Designing a nanobody against a PaaI family thioesterase

Target, a PaaI family thioesterase from Alkalicoccobacillus (possibly one domain of it): MAEKAERTFWGYVGCEVVDVSNQSVEVKLKVEPHHLNLAGILHGGVHATLLDSAMGLHAMIMYPEAKIVTTNLNIHYVAPVEEDVIVRTQIVHQTQTVITTEGKLMNSKNELCALATASFRKA

Starting nanobody, numbered sequentially along the chain: QVQLVESGGGLVRTGGSLRLSCAASGSSSRFLMVKWYRQAPGLQREWIATILYNGLIYYASSVEGRFTGSRENEETVYLYLNNLEPEDTAVYYCEVLDLDSLTFYWGQGTQVTVSS

Predicted starting complex, target first:
Amino acid sequence: MAEKAERTFWGYVGCEVVDVSNQSVEVKLKVEPHHLNLAGILHGGVHATLLDSAMGLHAMIMYPEAKIVTTNLNIHYVAPVEEDVIVRTQIVHQTQTVITTEGKLMNSKNELCALATASFRKA
Amino acid sequence: QVQLVESGGGLVRTGGSLRLSCAASGSSSRFLMVKWYRQAPGLQREWIATILYNGLIYYASSVEGRFTGSRENEETVYLYLNNLEPEDTAVYYCEVLDLDSLTFYWGQGTQVTVSS
């Protein structure tokens, strides 16, 4: 735990990369009690961490020469989840300087729990 | 903890070549992305090349055709500097995005000096 405190928020939350390619990024989280909100379901902030990080990583791969910054993130929470989750991403549209992505957060039964879009720019 | 070590710098004459390496030391690390930069005294850091874990490699126009990247394995990459000129004199750094932690690490840099 002390070593993770010297890392990014990603590491502190406990996110793990499952797979990476030009076509998709997959990230997972083993859900623990401290990830849950007062209602006993996955905290919205944890959704955002997983989705922003996965989509941002995908954007970094597509702009290898540059630093990338998030310009917007929109999340639709479609079903509650309190178990382990996986996020999968895809590219929606890309220009020389801006990329728009989509991310889907699914439960262990591969059912959609959240849908997100995000845009990133070269910094 | 992951530590990055750049090596392979040195003094070389114009037209010479060097091979730089960027390697992790410590516990397991898998390089998702390795970016090479250089910085001459008094100048801003300049991006040179990016090497992805899947073998794709991108170069800045200033070095394309002269510099070649390669990936030895998940923990080591090389940058071959060919046909060096005095303007290539700089400290060369690698910045690594670690696949397992999504954490950026920098090395201490390796000096390249090209004499006329």

All structures here are predictions, and every gain, loss or tie in binding is computed rather than measured.

1. The first change is Y53E, in the binder's CDR2. The starting design has no reliable pose, so Tyr53 has no known partner. The modelled interface deteriorates, and the starting design remains the running best. The variant cannot be placed with confidence either, which leaves no contacts to explain the result.

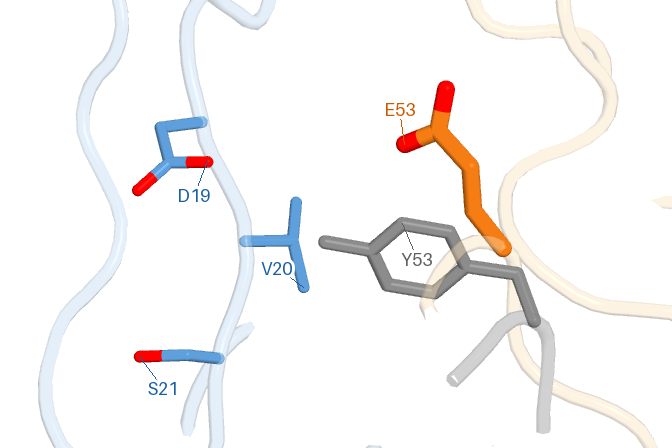
Y53E near target Asp19, Val20 and Ser21, with the old side chain gray, the new one orange and target residues blue. Dashes in these pictures mark polar contacts in a single prediction; the discussion ignores those that don't recur across predictions.

2. This round pairs I57T in CDR2 with S101D in CDR3, again with no trustworthy contacts for the old residues. The modelled interface improves, and both changes enter the running best. A credible pose emerges, with Asp101 grazing target Lys4, Ala5, Thr8 and Trp10, while Thr57 has no consistent partner. An acid may suit the neighborhood of that lysine, but the two changes cannot be credited separately.

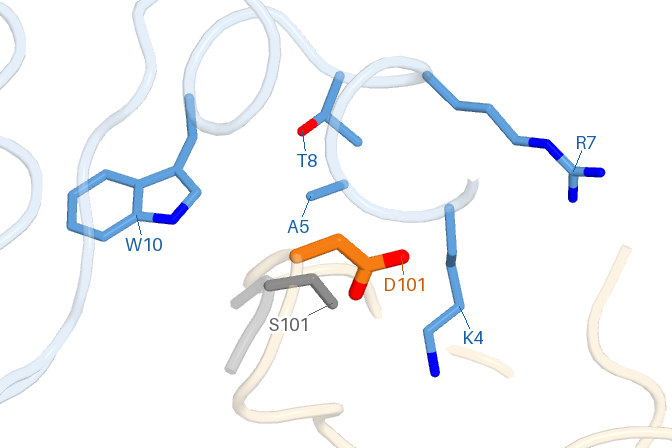
S101D with target Lys4, Ala5, Arg7, Thr8 and Trp10.

3. D100Y and L102F put two aromatic rings into CDR3, where Asp100 rests against target Met1 and Leu102 against target Trp10. The modelled interface holds about level, so neither is kept. Tyr100 still meets Met1, Phe102 adds target Ser53 to its Trp10 contact, and binder Ser28, Leu32 and Leu99 pick up contacts too. Touching more of the target does not necessarily make a better design.

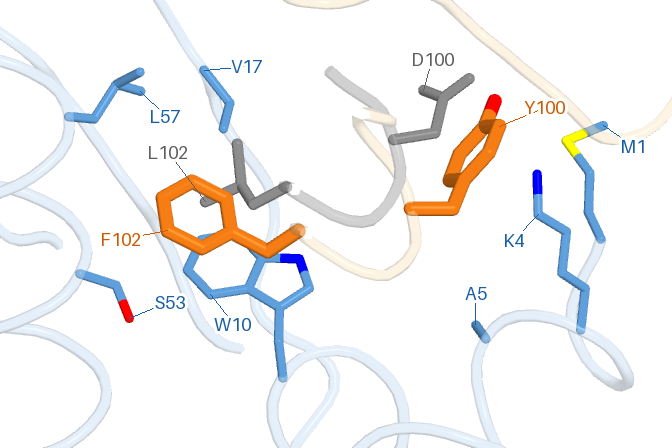
D100Y and L102F with target Met1, Lys4, Ala5, Trp10, Val17, Ser53 and Leu57.

4. Next come Y53H and D98P. Binder Tyr53 lies against target Val20 and hydrogen-bonds to its backbone, while Asp98 in CDR3 forms a salt bridge with target Lys4. The modelled interface deteriorates, and the pair is dropped. The pose becomes uncertain. Proline removes the charge and restricts the loop's backbone, a plausible cause, although the histidine may contribute.

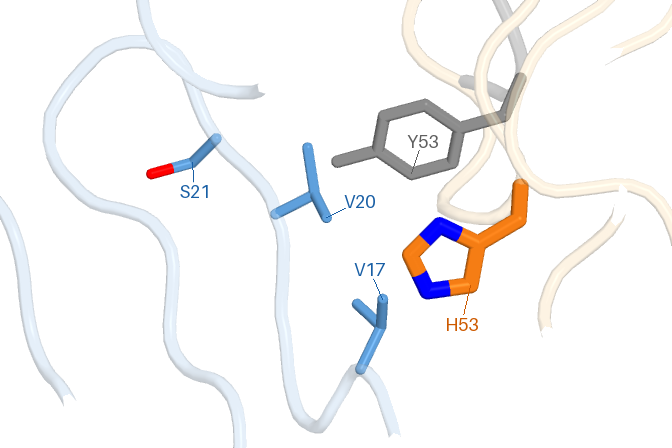
Y53H with target Val17, Val20 and Ser21.

5. E95G removes the side chain of Glu95, at the base of CDR3, which forms a salt bridge with target Lys67. The modelled interface deteriorates sharply, and Glu95 stays. No dependable pose remains. Glycine probably costs both the charge pairing and some of the support beneath the loop.

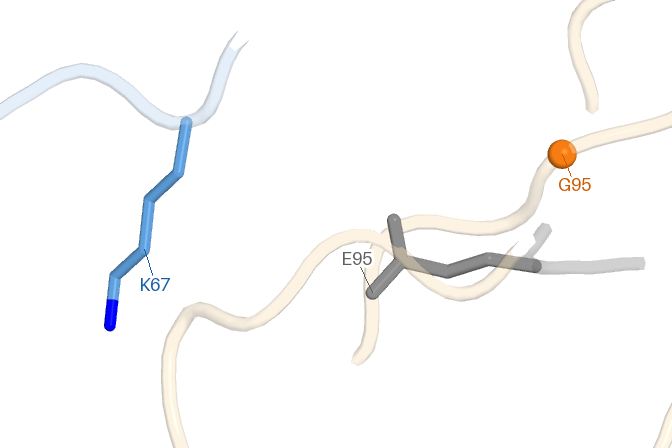
E95G with target Lys67.

6. L99A shrinks one CDR3 side chain and F104W enlarges another. Leu99 sits against target Val17, and Phe104 against target Met60. With this pair the modelled interface improves, giving a new running best. Ala99 makes a backbone hydrogen bond to target Trp10, Trp104 only brushes Met60, and binder Leu32 now covers Val17. The smaller residue may let the loop settle closer, though neither change is tested alone.

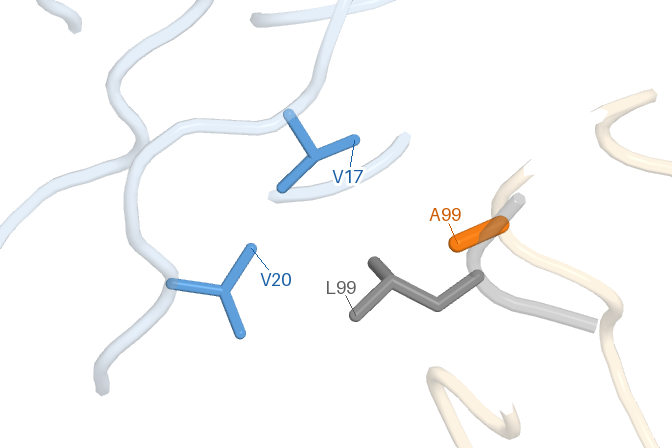
L99A with target Val17 and Val20.

7. L52I swaps one hydrophobic isomer for another in CDR2, where Leu52 packs against Ile61 on a target helix. The modelled interface improves, and Ile52 is carried forward. It makes only light contact with target Val20 and Ile61, so the contacts do not explain the gain. Branching nearer the backbone might help hold the loop in shape.

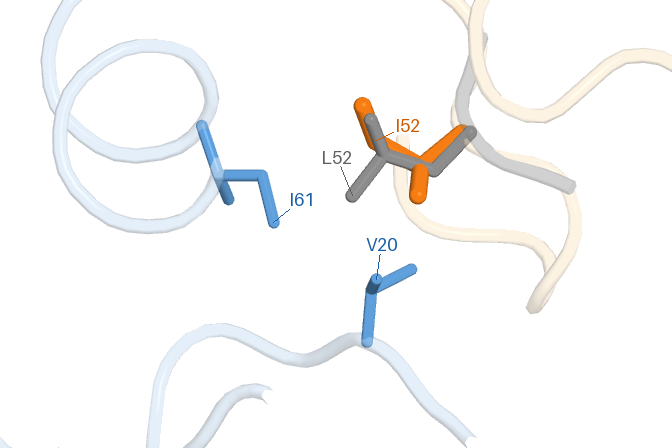
L52I with target Val20 and Ile61.

8. N54F and D100V make two polar positions hydrophobic. Asn54 in CDR2 hydrogen-bonds to the backbone of target Val20, and Asp100 by now has a salt bridge with target Lys4. The modelled interface deteriorates, so both are discarded. Phe54 lies against target Asp19 and Val20, Val100 lies against target Lys4 and Ala5, and binder Tyr53 loses its packing on Val20. The added nonpolar contact apparently fails to repay the two lost polar interactions.

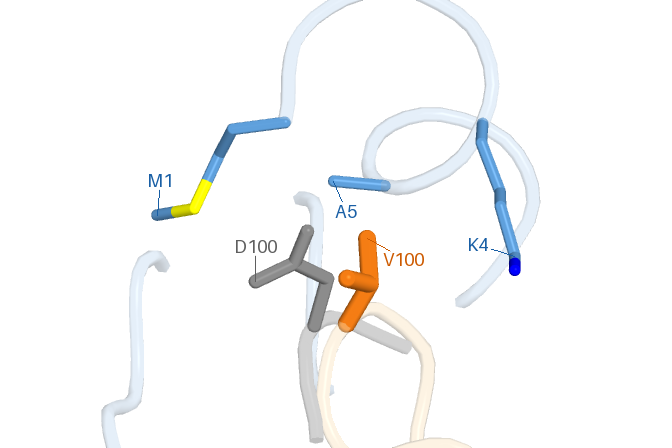
D100V with target Met1, Lys4 and Ala5.

9. D100E lengthens the acid that pairs with target Lys4, and T103Q replaces a CDR3 threonine that just reaches target Thr8. The modelled interface is essentially unchanged, as is the running best. Glu100 loses the salt bridge and skims target Lys4, Ala5, Trp10 and Gly11, while Gln103 packs against Thr8. Either these effects offset each other, or a nearby negative charge is enough.

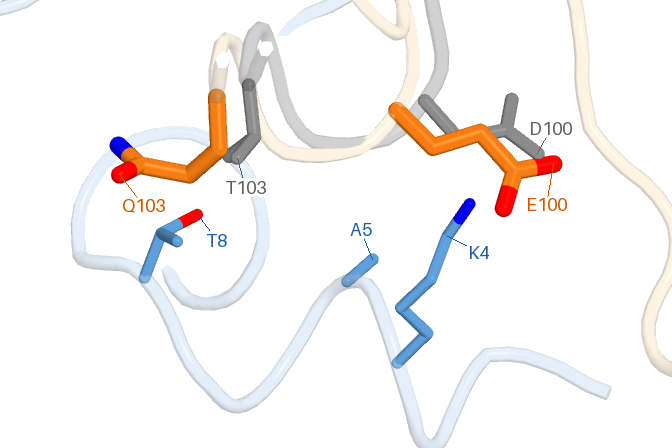
D100E and T103Q with target Lys4, Ala5 and Thr8.

10. S27E brings an acid into CDR1, at a serine in slight contact with target Lys4. The modelled interface improves, and Glu27 joins the running best. It forms a salt bridge with target Arg7, although binder Met33 loses contact with target Ile61. The likely benefit is that the longer, charged side chain reaches a second basic residue on the target's N-terminal helix.

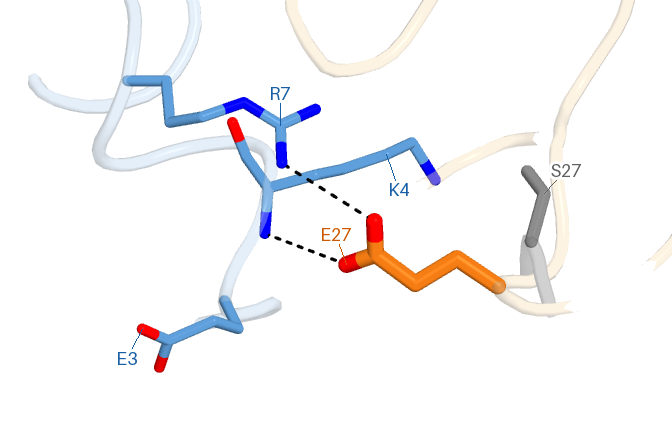
S27E with target Glu3, Lys4 and Arg7, the old binder laid onto the new pose.

11. D100N and Y105R both make CDR3 more positive. Asp100 is salt-bridged to target Lys4, which Tyr105 touches lightly. Here the modelled interface deteriorates, and neither change survives. Asn100 merely grazes target Ala5, Trp10 and Gly11, and Arg105 finds no stable partner. Binder Arg30 gains a hydrogen bond to the backbone of target Val17, but the shift in charge probably suits this basic helix poorly.

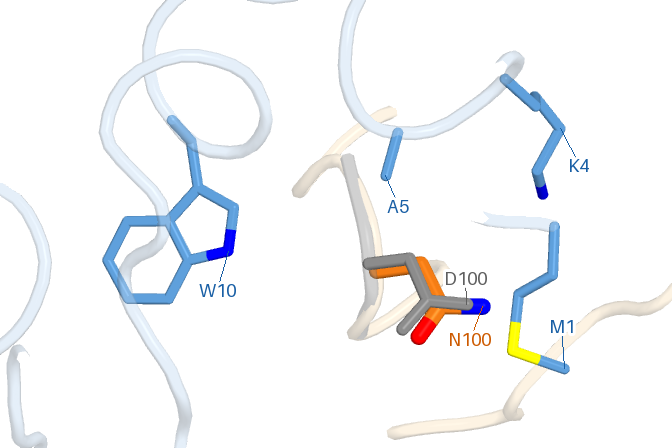
D100N with target Met1, Lys4, Ala5 and Trp10.

12. This round combines D101P and Y105H. Binder Asp101 packs against target Lys4 and Thr8 and makes a backbone hydrogen bond to Thr8, while Tyr105 brushes Lys4. The modelled interface deteriorates badly, and the running best stands. Pro101 only skims target Thr8, Trp10 and Gly11, and His105 skims target Arg7. Despite some gains elsewhere, binder Val2 and Ser28 let go of Lys4. Proline has neither a charge nor a backbone NH, which makes it the likelier, though unproven, cause.

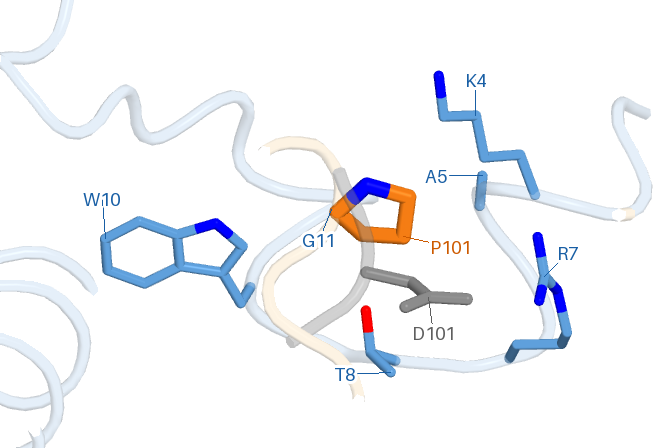
D101P with target Lys4, Ala5, Arg7, Thr8, Trp10 and Gly11.

13. Y58L replaces a CDR2 tyrosine that spans two target loops, hydrogen-bonding to Asn22 and packing against Pro64. The modelled interface deteriorates, so Tyr58 is retained. Leu58 keeps the Pro64 contact but cannot make the hydrogen bond, and new contacts from binder Met33 and Tyr53 do not compensate. The ring's shape, its hydroxyl, or both seem to matter.

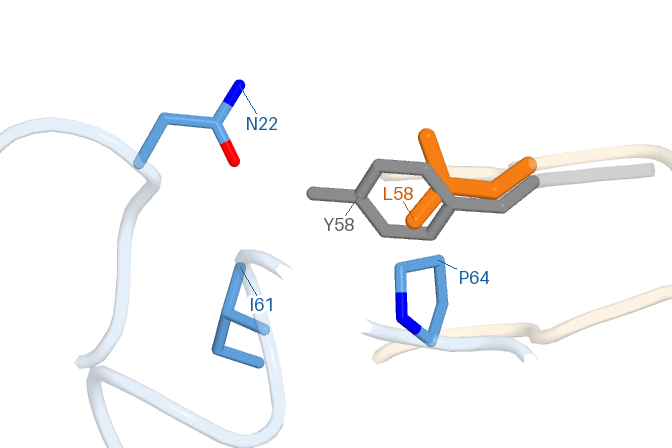
Y58L with target Asn22, Ile61 and Pro64.

14. I52S puts a small polar residue in place of binder Ile52, whose only contact is a faint one with target Val20. The result is a steep deterioration of the modelled interface, and Ile52 stays. Ser52 has no lasting target contact. So small a loss hardly explains the outcome, which suggests that hydrophobic bulk here supports the binder's own loop.

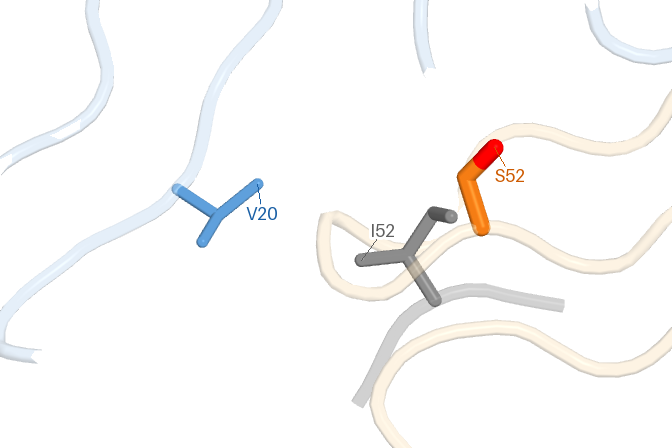
I52S with target Val20.

15. L102P alters the CDR3 leucine that lies against target Trp10 and Leu57. The modelled interface deteriorates greatly, and the change is rejected. Pro102 keeps only Trp10. Binder Val2 and Asp98 also lose their hold on target Lys4, and Asp101 loses its backbone hydrogen bond to target Thr8. Since phenylalanine was tolerated in round 3, proline probably fails through its short reach and by distorting the loop.

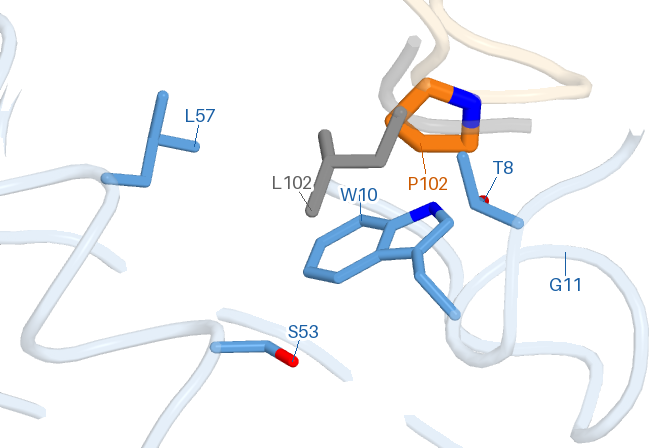
L102P with target Thr8, Trp10, Gly11, Ser53 and Leu57.

16. T50I removes the hydroxyl from a CDR2 threonine that packs against target Pro64 and hydrogen-bonds to its backbone. Again the modelled interface deteriorates severely, and Thr50 is kept. Ile50 still touches Pro64, but the hydrogen bond is gone, as are binder Trp47's bond to that backbone and Tyr58's packing there. Other CDR2 residues gain contacts on target Val18, Val20 and Ser21, suggesting that the bulkier side chain shifts the binder out of a close fit.

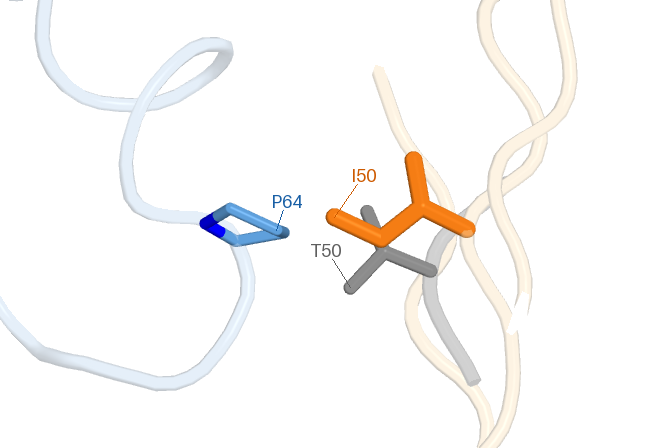
T50I with target Pro64.

17. D98Q and D100T neutralize the two CDR3 aspartates that form salt bridges with target Lys4. The modelled interface deteriorates, and both aspartates remain. Gln98 has no regular partner, Thr100 just reaches target Trp10 and Gly11, and binder Val2 and Ser28 also lose Lys4. The acids likely work together to hold the lysine where other residues can meet it.

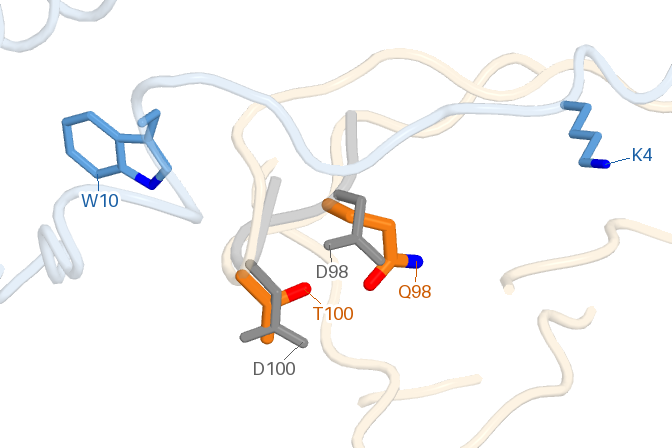
D100T and D98Q with target Lys4 and Trp10.

18. Y53E is tried again, now in a design where binder Tyr53 packs against target Val20. This time the modelled interface improves, and Glu53 is adopted. It touches Val20 only lightly, but binder Leu32 now packs there, Arg30 hydrogen-bonds to the backbone of target Val17, and Met33 regains target Ile61. Binder Tyr58 loses its bond to target Asn22. Removing the ring may let CDR1 settle in, and the contrast with round 1 shows how a change's effect can depend on the surrounding design.

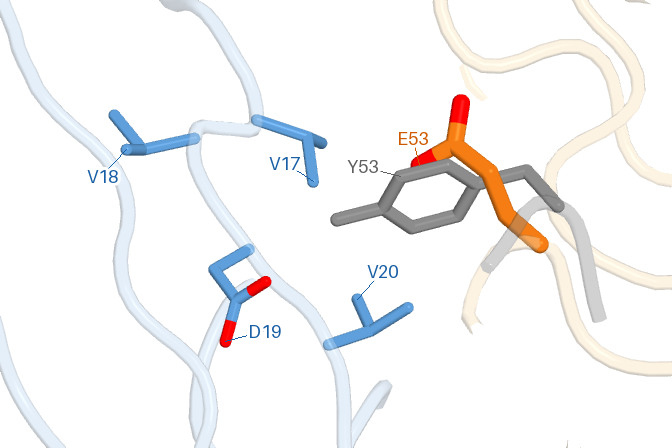
Y53E with target Val17, Val18, Asp19 and Val20.

The design from round 18 is the best overall, carrying S27E, L52I, Y53E, I57T, L99A, S101D and F104W. Its modelled interface is confident and far better than that of the start.

Final nanobody: QVQLVESGGGLVRTGGSLRLSCAASGESSRFLMVKWYRQAPGLQREWIATIIENGLTYYASSVEGRFTGSRENEETVYLYLNNLEPEDTAVYYCEVLDADDLTWYWGQGTQVTVSS

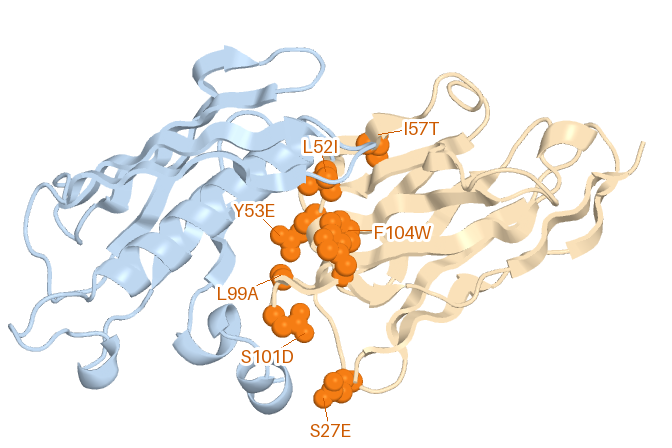
The whole final complex, with the target pale blue, the binder pale orange and the side chains that differ from the start as orange spheres.

The predictions favor acidic side chains facing the target's N-terminal helix, with binder Glu27 pairing with Arg7, and binder Asp98 and Asp100 with Lys4. Beside them, binder Ala99 and Asp101 make backbone hydrogen bonds to target Trp10 and Thr8. They also favor keeping binder Glu95, although its earlier salt bridge to target Lys67 is not among the final contacts.

Hydrophobic side chains suit the target's nonpolar surface. Binder Leu102 covers Trp10 and Leu57, binder Leu32 covers Val17, Val20 and Leu57, and binder Met33 covers Met60 and Ile61. Isoleucine is preferred at binder position 52, despite little direct contact.

Exposed target backbone calls for hydrogen-bond donors. Binder Thr50 and Trp47 bond to Pro64, with binder Tyr58 packed alongside, while binder Asn54, Arg30 and Lys35 bond to target Val20, Val17 and Ala66, respectively.

The predictions argue against proline at binder positions 98, 101 and 102, although only the last was tested alone. They also disfavor stripping negative charge from CDR3, putting a small polar residue at 52, and trading Thr50 or Tyr58 for a purely hydrophobic side chain.